Target, the replication protein from Formosa sp. Hel3_A1_48 (possibly a single domain of it): MEINKQYASWLNTYKWNYFITLRSNYKYNYMTVRTWMKNLFNKQTSVTRVFFATERDKGDWKSNHTHVLISSKKTITYSELKKTFSCSVGDYQIINDNEGVTKYVTKFMGKNIDYGFKGDF

Starting design, a 73-residue minibinder: DKIEELKKKLKKLAKEVAKEAKSGGASIEEVFKKITKEMKKVAKEIIGDDDDAWFDYEELVMAFLEFVESAMQ

Structure prediction before any mutation:
Amino acid sequence: MEINKQYASWLNTYKWNYFITLRSNYKYNYMTVRTWMKNLFNKQTSVTRVFFATERDKGDWKSNHTHVLISSKKTITYSELKKTFSCSVGDYQIINDNEGVTKYVTKFMGKNIDYGFKGDF
Amino acid sequence: DKIEELKKKLKKLAKEVAKEAKSGGASIEEVFKKITKEMKKVAKEIIGDDDDAWFDYEELVMAFLEFVESAMQ
């Protein structure tokens, strides 16, 4: 079984509430993303867990984006998430298809993608 | 200091889990769920409320998950 499918199955055992995409006009690395997640937990105390994966477009550093799955005890609006991050927040979704989103965010794992998690796993 | 103690204990745990998982035929999903719970338990005893150490913990867990996955093949 491919590693991305194994990670998707694992992540699907947790309930995810929100999906977002983070983008920056500047190059960023995994430390920047982890700092963004630390700030999320500090500013949105209802957040219990996150999984994040940074996709890097070939030859276009400016197209890098980070997919984030968020579990939260209470509602978090798009406006609240936008105020949380110093980078661009897009693709905000309230998750209805847990299996679909976990497959989506893991589809490129094993292909030089930075990923991580924080919180209650 | 705390990080070195944590690294040693998590390394031992990852090796034990990988050995059991390989011989027992457990799914990666079951293994990952087990090892993350066990690693968090160990980490909580060592690093408590040290936010900086928890950053290091998260990085270590990802490395050990990759190790376990590789060992299970």
């Amino acid at each position: 079984m491919e590693i991305n499918k194994q990670y998707a199955s694992w992540l699907n055992t947790y309930k995810w509430n929100y999906f977002i995409t983070l983008r920056s006009n500047y190059k960023y690395n995994y430390m920047t993303v982890r700092t963004w997640m630390k700030n999320l937990f500090n500013k949105q105390t209802s957040v219990t867990r996150v999984f994040f994966a940074t996709e890097r477009d070939k030859g276009d550093w400016k197209s890098n984006h980070t997919h984030v799955l968020i579990s939260s005890k209470k509602t978090i609006t798009y406006s609240e998430l936008k105020k949380t991050f110093s980078c661009s927040v897009g693709d905000y979704q309230i998750i209805n298809d847990n299996e679909g989103v976990t497959k989506y965010v893991t589809k490129f794992m094993g292909k030089n993608i930075d990923y991580g998690f924080k919180g209650d796993f | 200091d705390k990080i070195e103690e944590l690294k040693k204990k998590l390394k031992k745990l990852a090796k034990e889990v990988a050995k059991e998982a390989k011989s027992g035929g457990a799914s990666i999903e079951e293994v990952f769920k087990k090892i993350t719970k066990e690693m968090k338990k160990v980490a909580k005893e060592i690093i408590g409320d040290d936010d900086d150490a928890w950053f290091d913990y998260e990085e270590l867990v990802m490395a050990f998950l990759e190790f376990v996955e590789s060992a299970m093949q």

The site on the target included a helix running through Ile3, Gln6, Tyr7, Ser9, Trp10 and Thr13, a helical patch with Tyr30, Arg34 and Lys38, and the strand and loop from Tyr115 to Phe121. All structures and binding effects here were computed, not measured. The starting design, which had no reliable pose, served as the first lead.

Under I28D+E58L, the predicted interface became weaker. The mutations put a charge on binder helix 2 and took one off helix 3, but neither design docked convincingly, so contacts could not explain the drop.

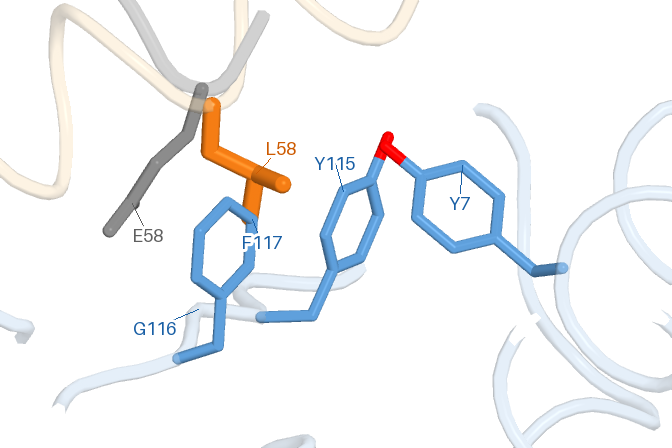
E58L near target Tyr7 and Tyr115 to Phe117, with the old binder laid onto the new pose (old side chain gray, new orange, target blue). These views use one predicted model apiece and draw its polar contacts as dashes; some don't hold up in repeat predictions, and the text doesn't count them.

With E29A+F55D, the binder was predicted to bind more readily, and this mutant became the current lead. A defined pose appeared, with binder Ala29 against target Ser9 and Trp10, and binder Asp55 in a salt bridge with target Lys38. Plausibly the small residue fitted against the target helix while the acid suited the basic patch.

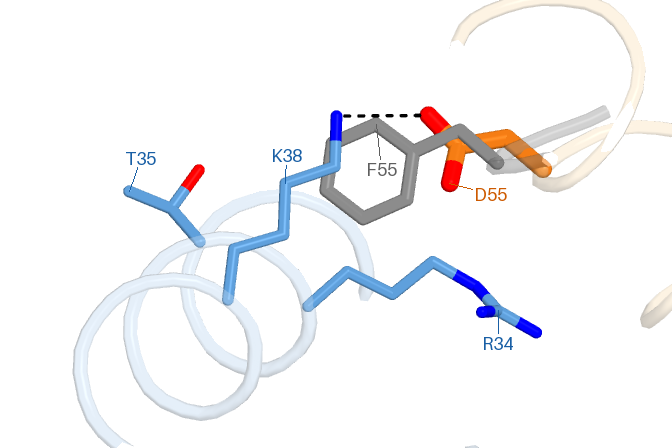
F55D with target Arg34, Thr35 and Lys38.

Under K33F+E58R, predicted affinity fell sharply, and the pose became unreliable. Binder Lys33 had hydrogen-bonded to target Thr13 and leaned on Tyr14, while binder Glu58 had paired with target Arg34 and rested on Lys118. Phenylalanine cannot make those hydrogen bonds, and arginine would face like charges, so either could have hurt.

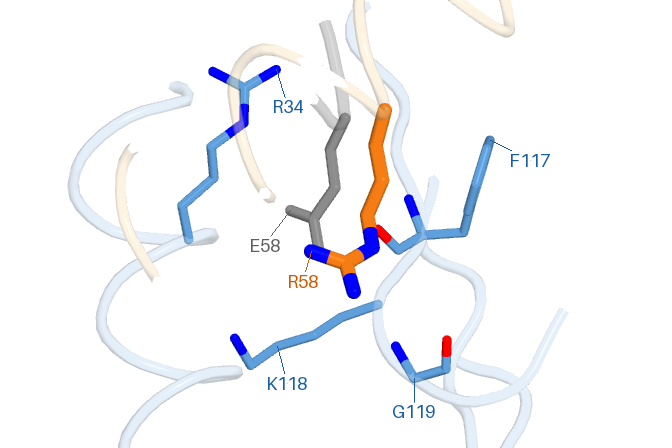
E58R with target Arg34 and Phe117 to Gly119.

Set against the current lead, K40Y+E58M+L65Y was far inferior in predicted binding, with no dependable pose. It replaced three working binder residues: Lys40, bonded to the backbone of target Gly119; Glu58, paired with target Arg34; and Leu65, packed against target Trp10. The blame could not be apportioned.

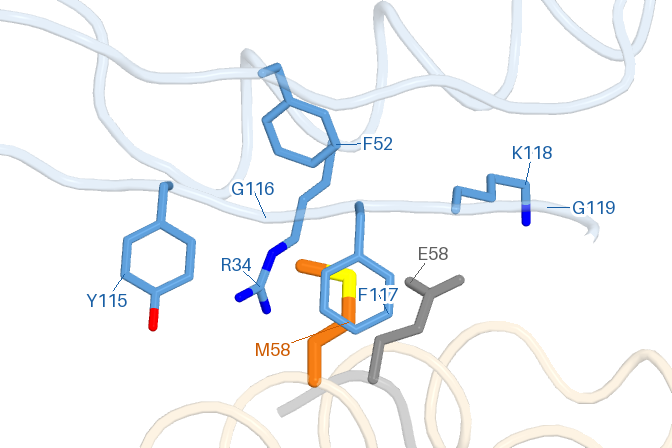
E58M with target Arg34, Phe52 and Tyr115 to Gly119.

E58P+E66T made the modelled interface much weaker and left the docking uncertain. Proline removed the acid facing target Arg34 and may have strained helix 3. Threonine replaced binder Glu66, which had hydrogen-bonded to target Tyr115.

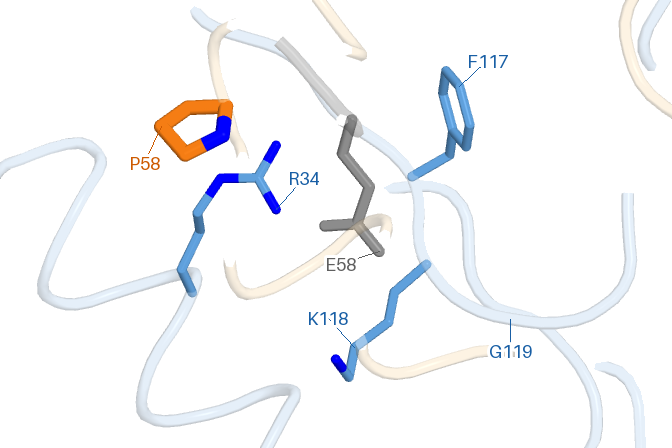
E58P laid onto the earlier design's pose, with target Arg34 and Phe117 to Gly119.

With F32L+K40R+F64L, the binder was expected to bind far more readily, and all three mutations were carried forward. Binder Arg40 kept lysine's bond to the backbone of target Gly119 and added packing and a salt bridge with Asp120, perhaps thanks to its broader charged tip. Binder Leu32 met target Tyr7 and Trp10 as phenylalanine had, and position 64 made no lasting contact either way. Arg40 was the most visible explanation, but it was not tested alone.

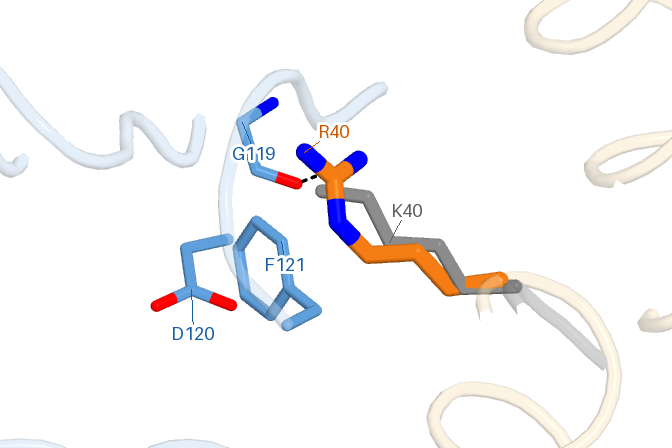
K40R with target Gly119, Asp120 and Phe121.

Under E58K+E69F, computed affinity dropped steeply, and no trustworthy pose remained. Binder Glu58 had bridged target Arg34 and Lys118, which would probably repel a lysine. Binder Glu69 had touched target Ile3 and hydrogen-bonded to Tyr7, a bond phenylalanine cannot make.

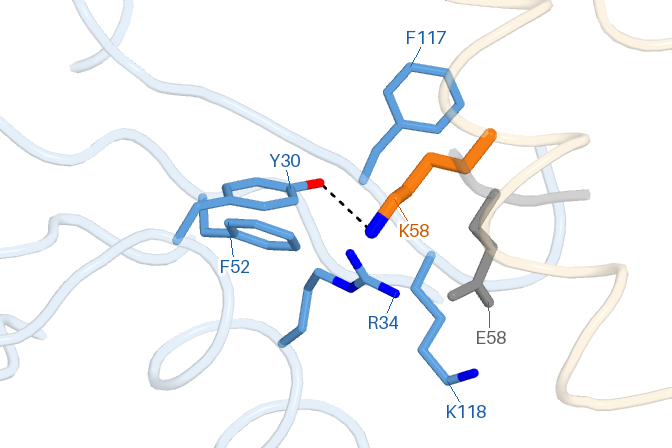
E58K with target Tyr30, Arg34, Phe52, Phe117 and Lys118.

Compared with the current lead, E69I+S70A was superior in predicted binding and replaced it. Binder Ile69 gave up glutamate's bond to target Tyr7 and packed against Gln6 and Tyr7, suggesting that a compact hydrophobic group suited this spot. Position 70 had no steady partner, though alanine may have stabilized the helix. Binder Asp55 also gained a salt bridge to target Arg34.

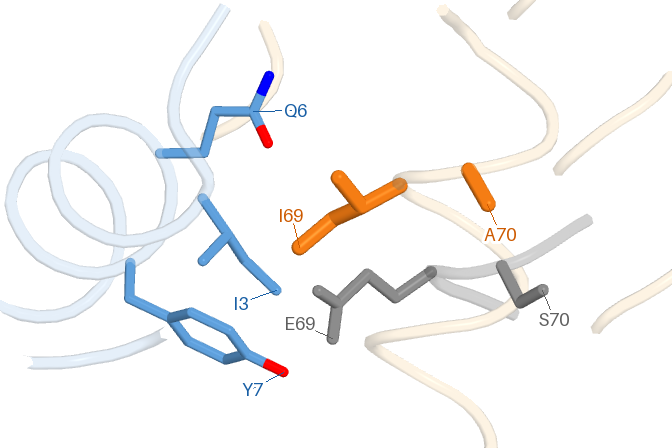
E69I and S70A with target Ile3, Gln6 and Tyr7.

L13I+L65M weakened the predicted interface. Binder position 13, in helix 1, stayed clear of the target, and Met65 lay against target Trp10 just as leucine had. Those contacts explained little, although binder Glu58 lost its bond to the backbone of target Gly119, and binder Met62 moved from target Tyr7 to Gly116.

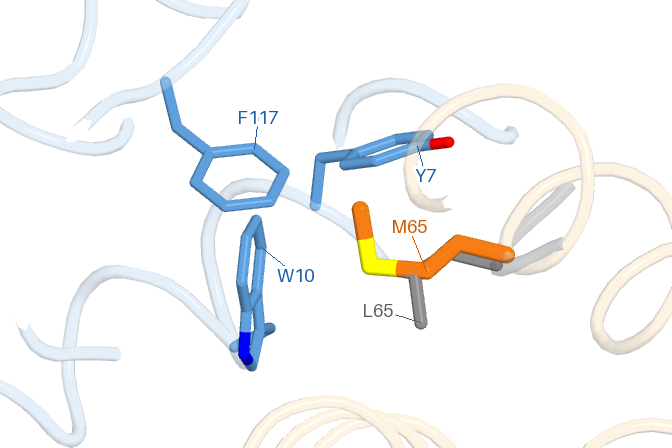
L65M with target Tyr7, Trp10 and Phe117.

Carrying E58Y+E59D, the binder was predicted to bind less readily. Binder Tyr58 preserved the contacts with target Phe117, Lys118 and Gly119, but not the salt bridge to Arg34. Binder Asp59 paired with that arginine instead, abandoning glutamate's packing on target Tyr30, while binder Asp55 lost its own bridge to it. Moving the charge along the helix apparently did not compensate.

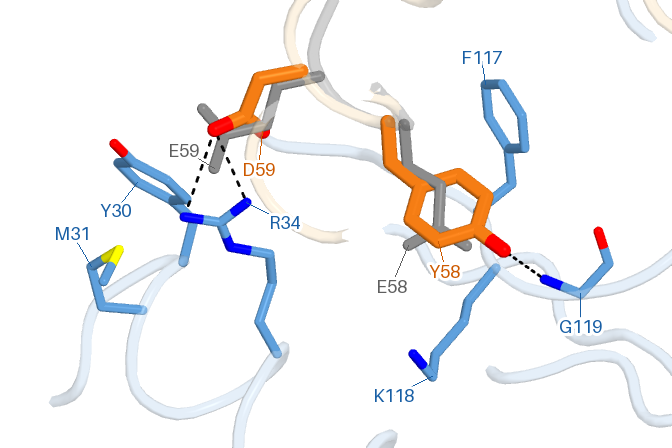
E58Y and E59D with target Tyr30, Met31, Arg34 and Phe117 to Gly119.

Under L32F+E59R, predicted affinity went down. Binder Phe32 touched target Tyr7 as well as Trp10, and Arg59 still lay on target Tyr30, so direct packing did not account for it. A positive charge near target Arg34 may have been unfavorable, and binder Glu58 and Gln73 lost their hydrogen bonds to target Gly119 and Gln6, respectively.

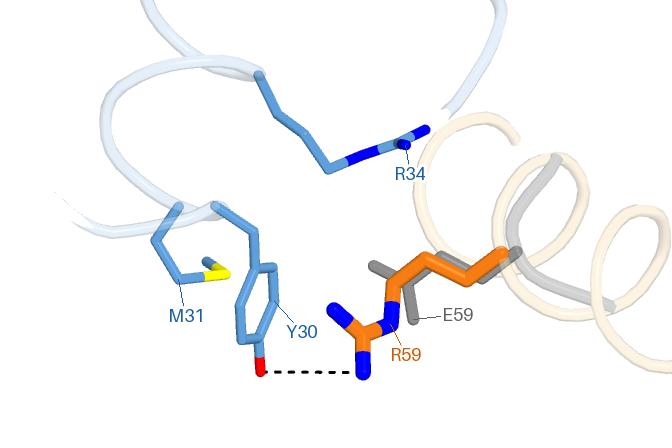
E59R with target Tyr30, Met31 and Arg34.

Next to the current lead, A29Y+E66Q showed inferior modelled binding. Binder Ala29 had touched only target Ser9, whereas tyrosine reached Gln6, Ser9, Trp10 and Thr13. However, binder Lys33 lost its hold on Thr13, possibly crowded out by the ring. Binder Gln66 also lost glutamate's contact with target Ile3.

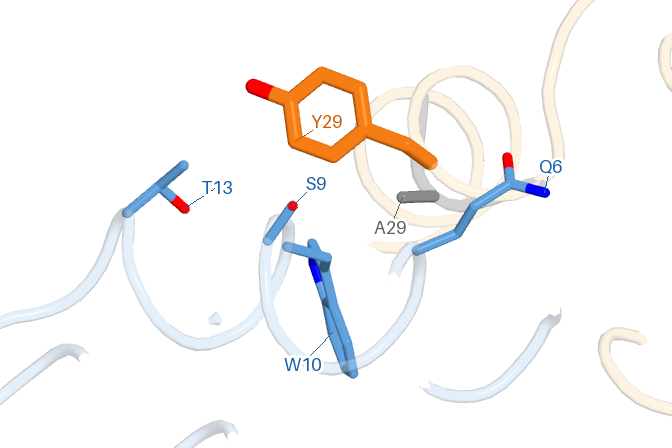
A29Y with target Gln6, Ser9, Trp10 and Thr13, the old binder laid onto the new pose.

With E58D+E66F, the computed interface was weaker. Binder Asp58 formed a salt bridge with target Lys118 but lost glutamate's links to Arg34, Phe117 and Gly119, which suggested that length mattered as well as charge. Binder Phe66 simply retained the contact with target Ile3.

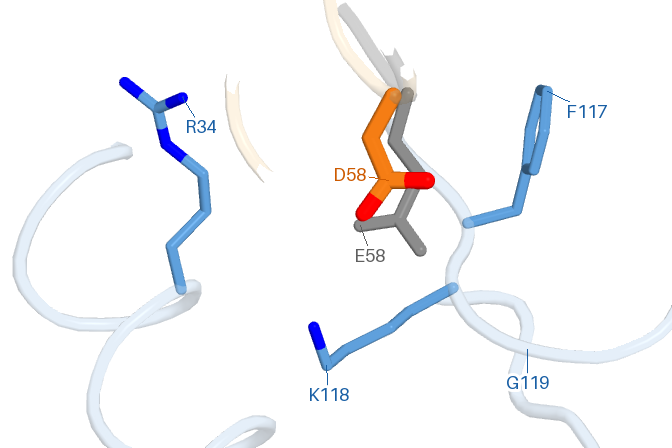
E58D with target Arg34 and Phe117 to Gly119.

Given D52Q+E58A, the binder was expected to bind much less readily. Binder Asp52 had only grazed target Lys38, and glutamine found no steady partner. Binder Ala58 kept just the contact with target Phe117, making the missing glutamate the likelier cause, even though binder Glu59 picked up a salt bridge with target Arg34.

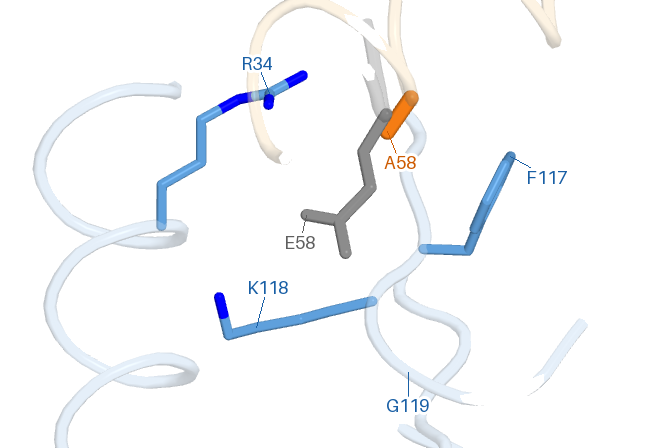
E58A with target Arg34 and Phe117 to Gly119.

Under E59T+E66D, predicted affinity went up, and the mutant became the current lead. Binder Thr59 kept the packing on target Tyr30 and added a hydrogen bond to it. Binder Asp66 traded glutamate's contact with target Ile3 for hydrogen bonds to Tyr7 and Tyr115. Both short polar groups seemed well placed for tyrosine partners, though their contributions were not separated. Binder Asp52 also formed a salt bridge with target Lys38.

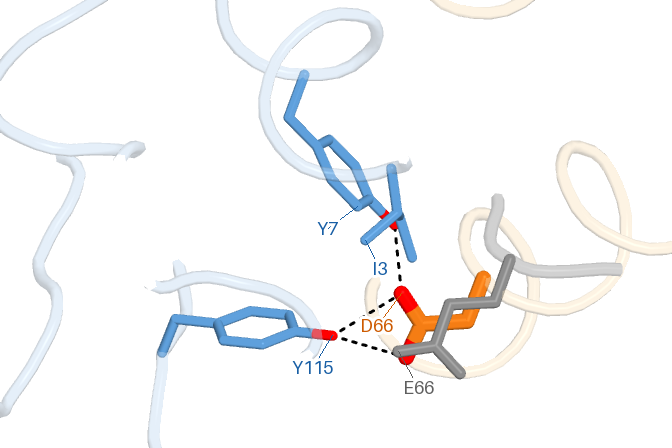
E66D with target Ile3, Tyr7 and Tyr115.

Weighed against the current lead, E58P+Q73R was inferior in predicted binding. Binder Pro58 still touched target Phe117, but the salt bridges to Arg34 and Lys118 and the bond to Gly119 were gone. Binder Arg73 gave up glutamine's hydrogen bond to target Gln6 and merely brushed Met1.

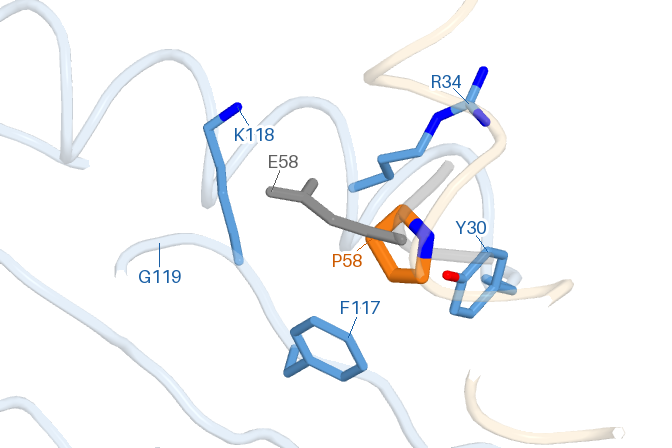
E58P with target Tyr30, Arg34 and Phe117 to Gly119.

The best design overall carried E29A+F32L+K40R+F55D+E59T+F64L+E66D+E69I+S70A. It had a confident modelled interface and far better predicted binding than the start.

Final sequence: DKIEELKKKLKKLAKEVAKEAKSGGASIAEVLKKITKEMRKVAKEIIGDDDDAWDDYETLVMALLDFVIAAMQ

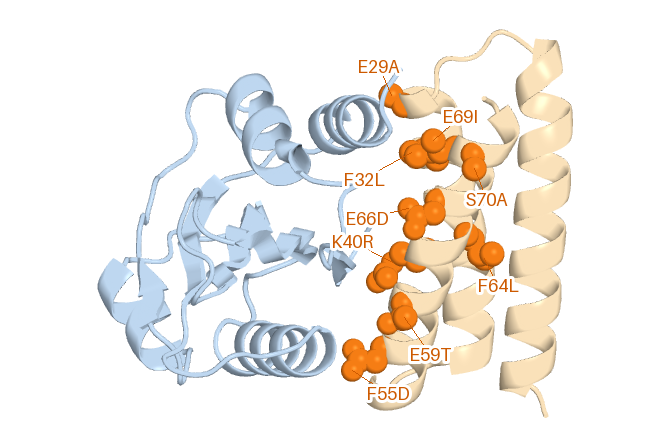
The whole final complex, with the target pale blue, the binder pale orange and side chains that differ from the start as orange spheres.

The predictions favored a binder that met target Arg34, Lys38 and Lys118 with acids at positions 52, 55 and 58. Glutamate looked especially suited to 58, where it bridged two charges, packed on target Phe117 and bonded to the Gly119 backbone. Every mutant replacing it fared worse, though each also carried another mutation.

Around target Tyr7 and Trp10, the predictions favored flexible or compact nonpolar side chains, namely binder Leu32, Met62, Leu65 and Ile69, with a small Ala29 against target Ser9. The polar anchors were binder Lys33 for target Thr13, Arg40 for Gly119 and Asp120, Thr59 for Tyr30, Asp66 for Tyr7 and Tyr115, and Gln73 for Gln6. On this paired evidence, the things to avoid were positive charge at binder positions 58 and 59, a shortened or neutral side chain at 58, and aromatic rings at 29, 33, 40, 65, 66 or 69.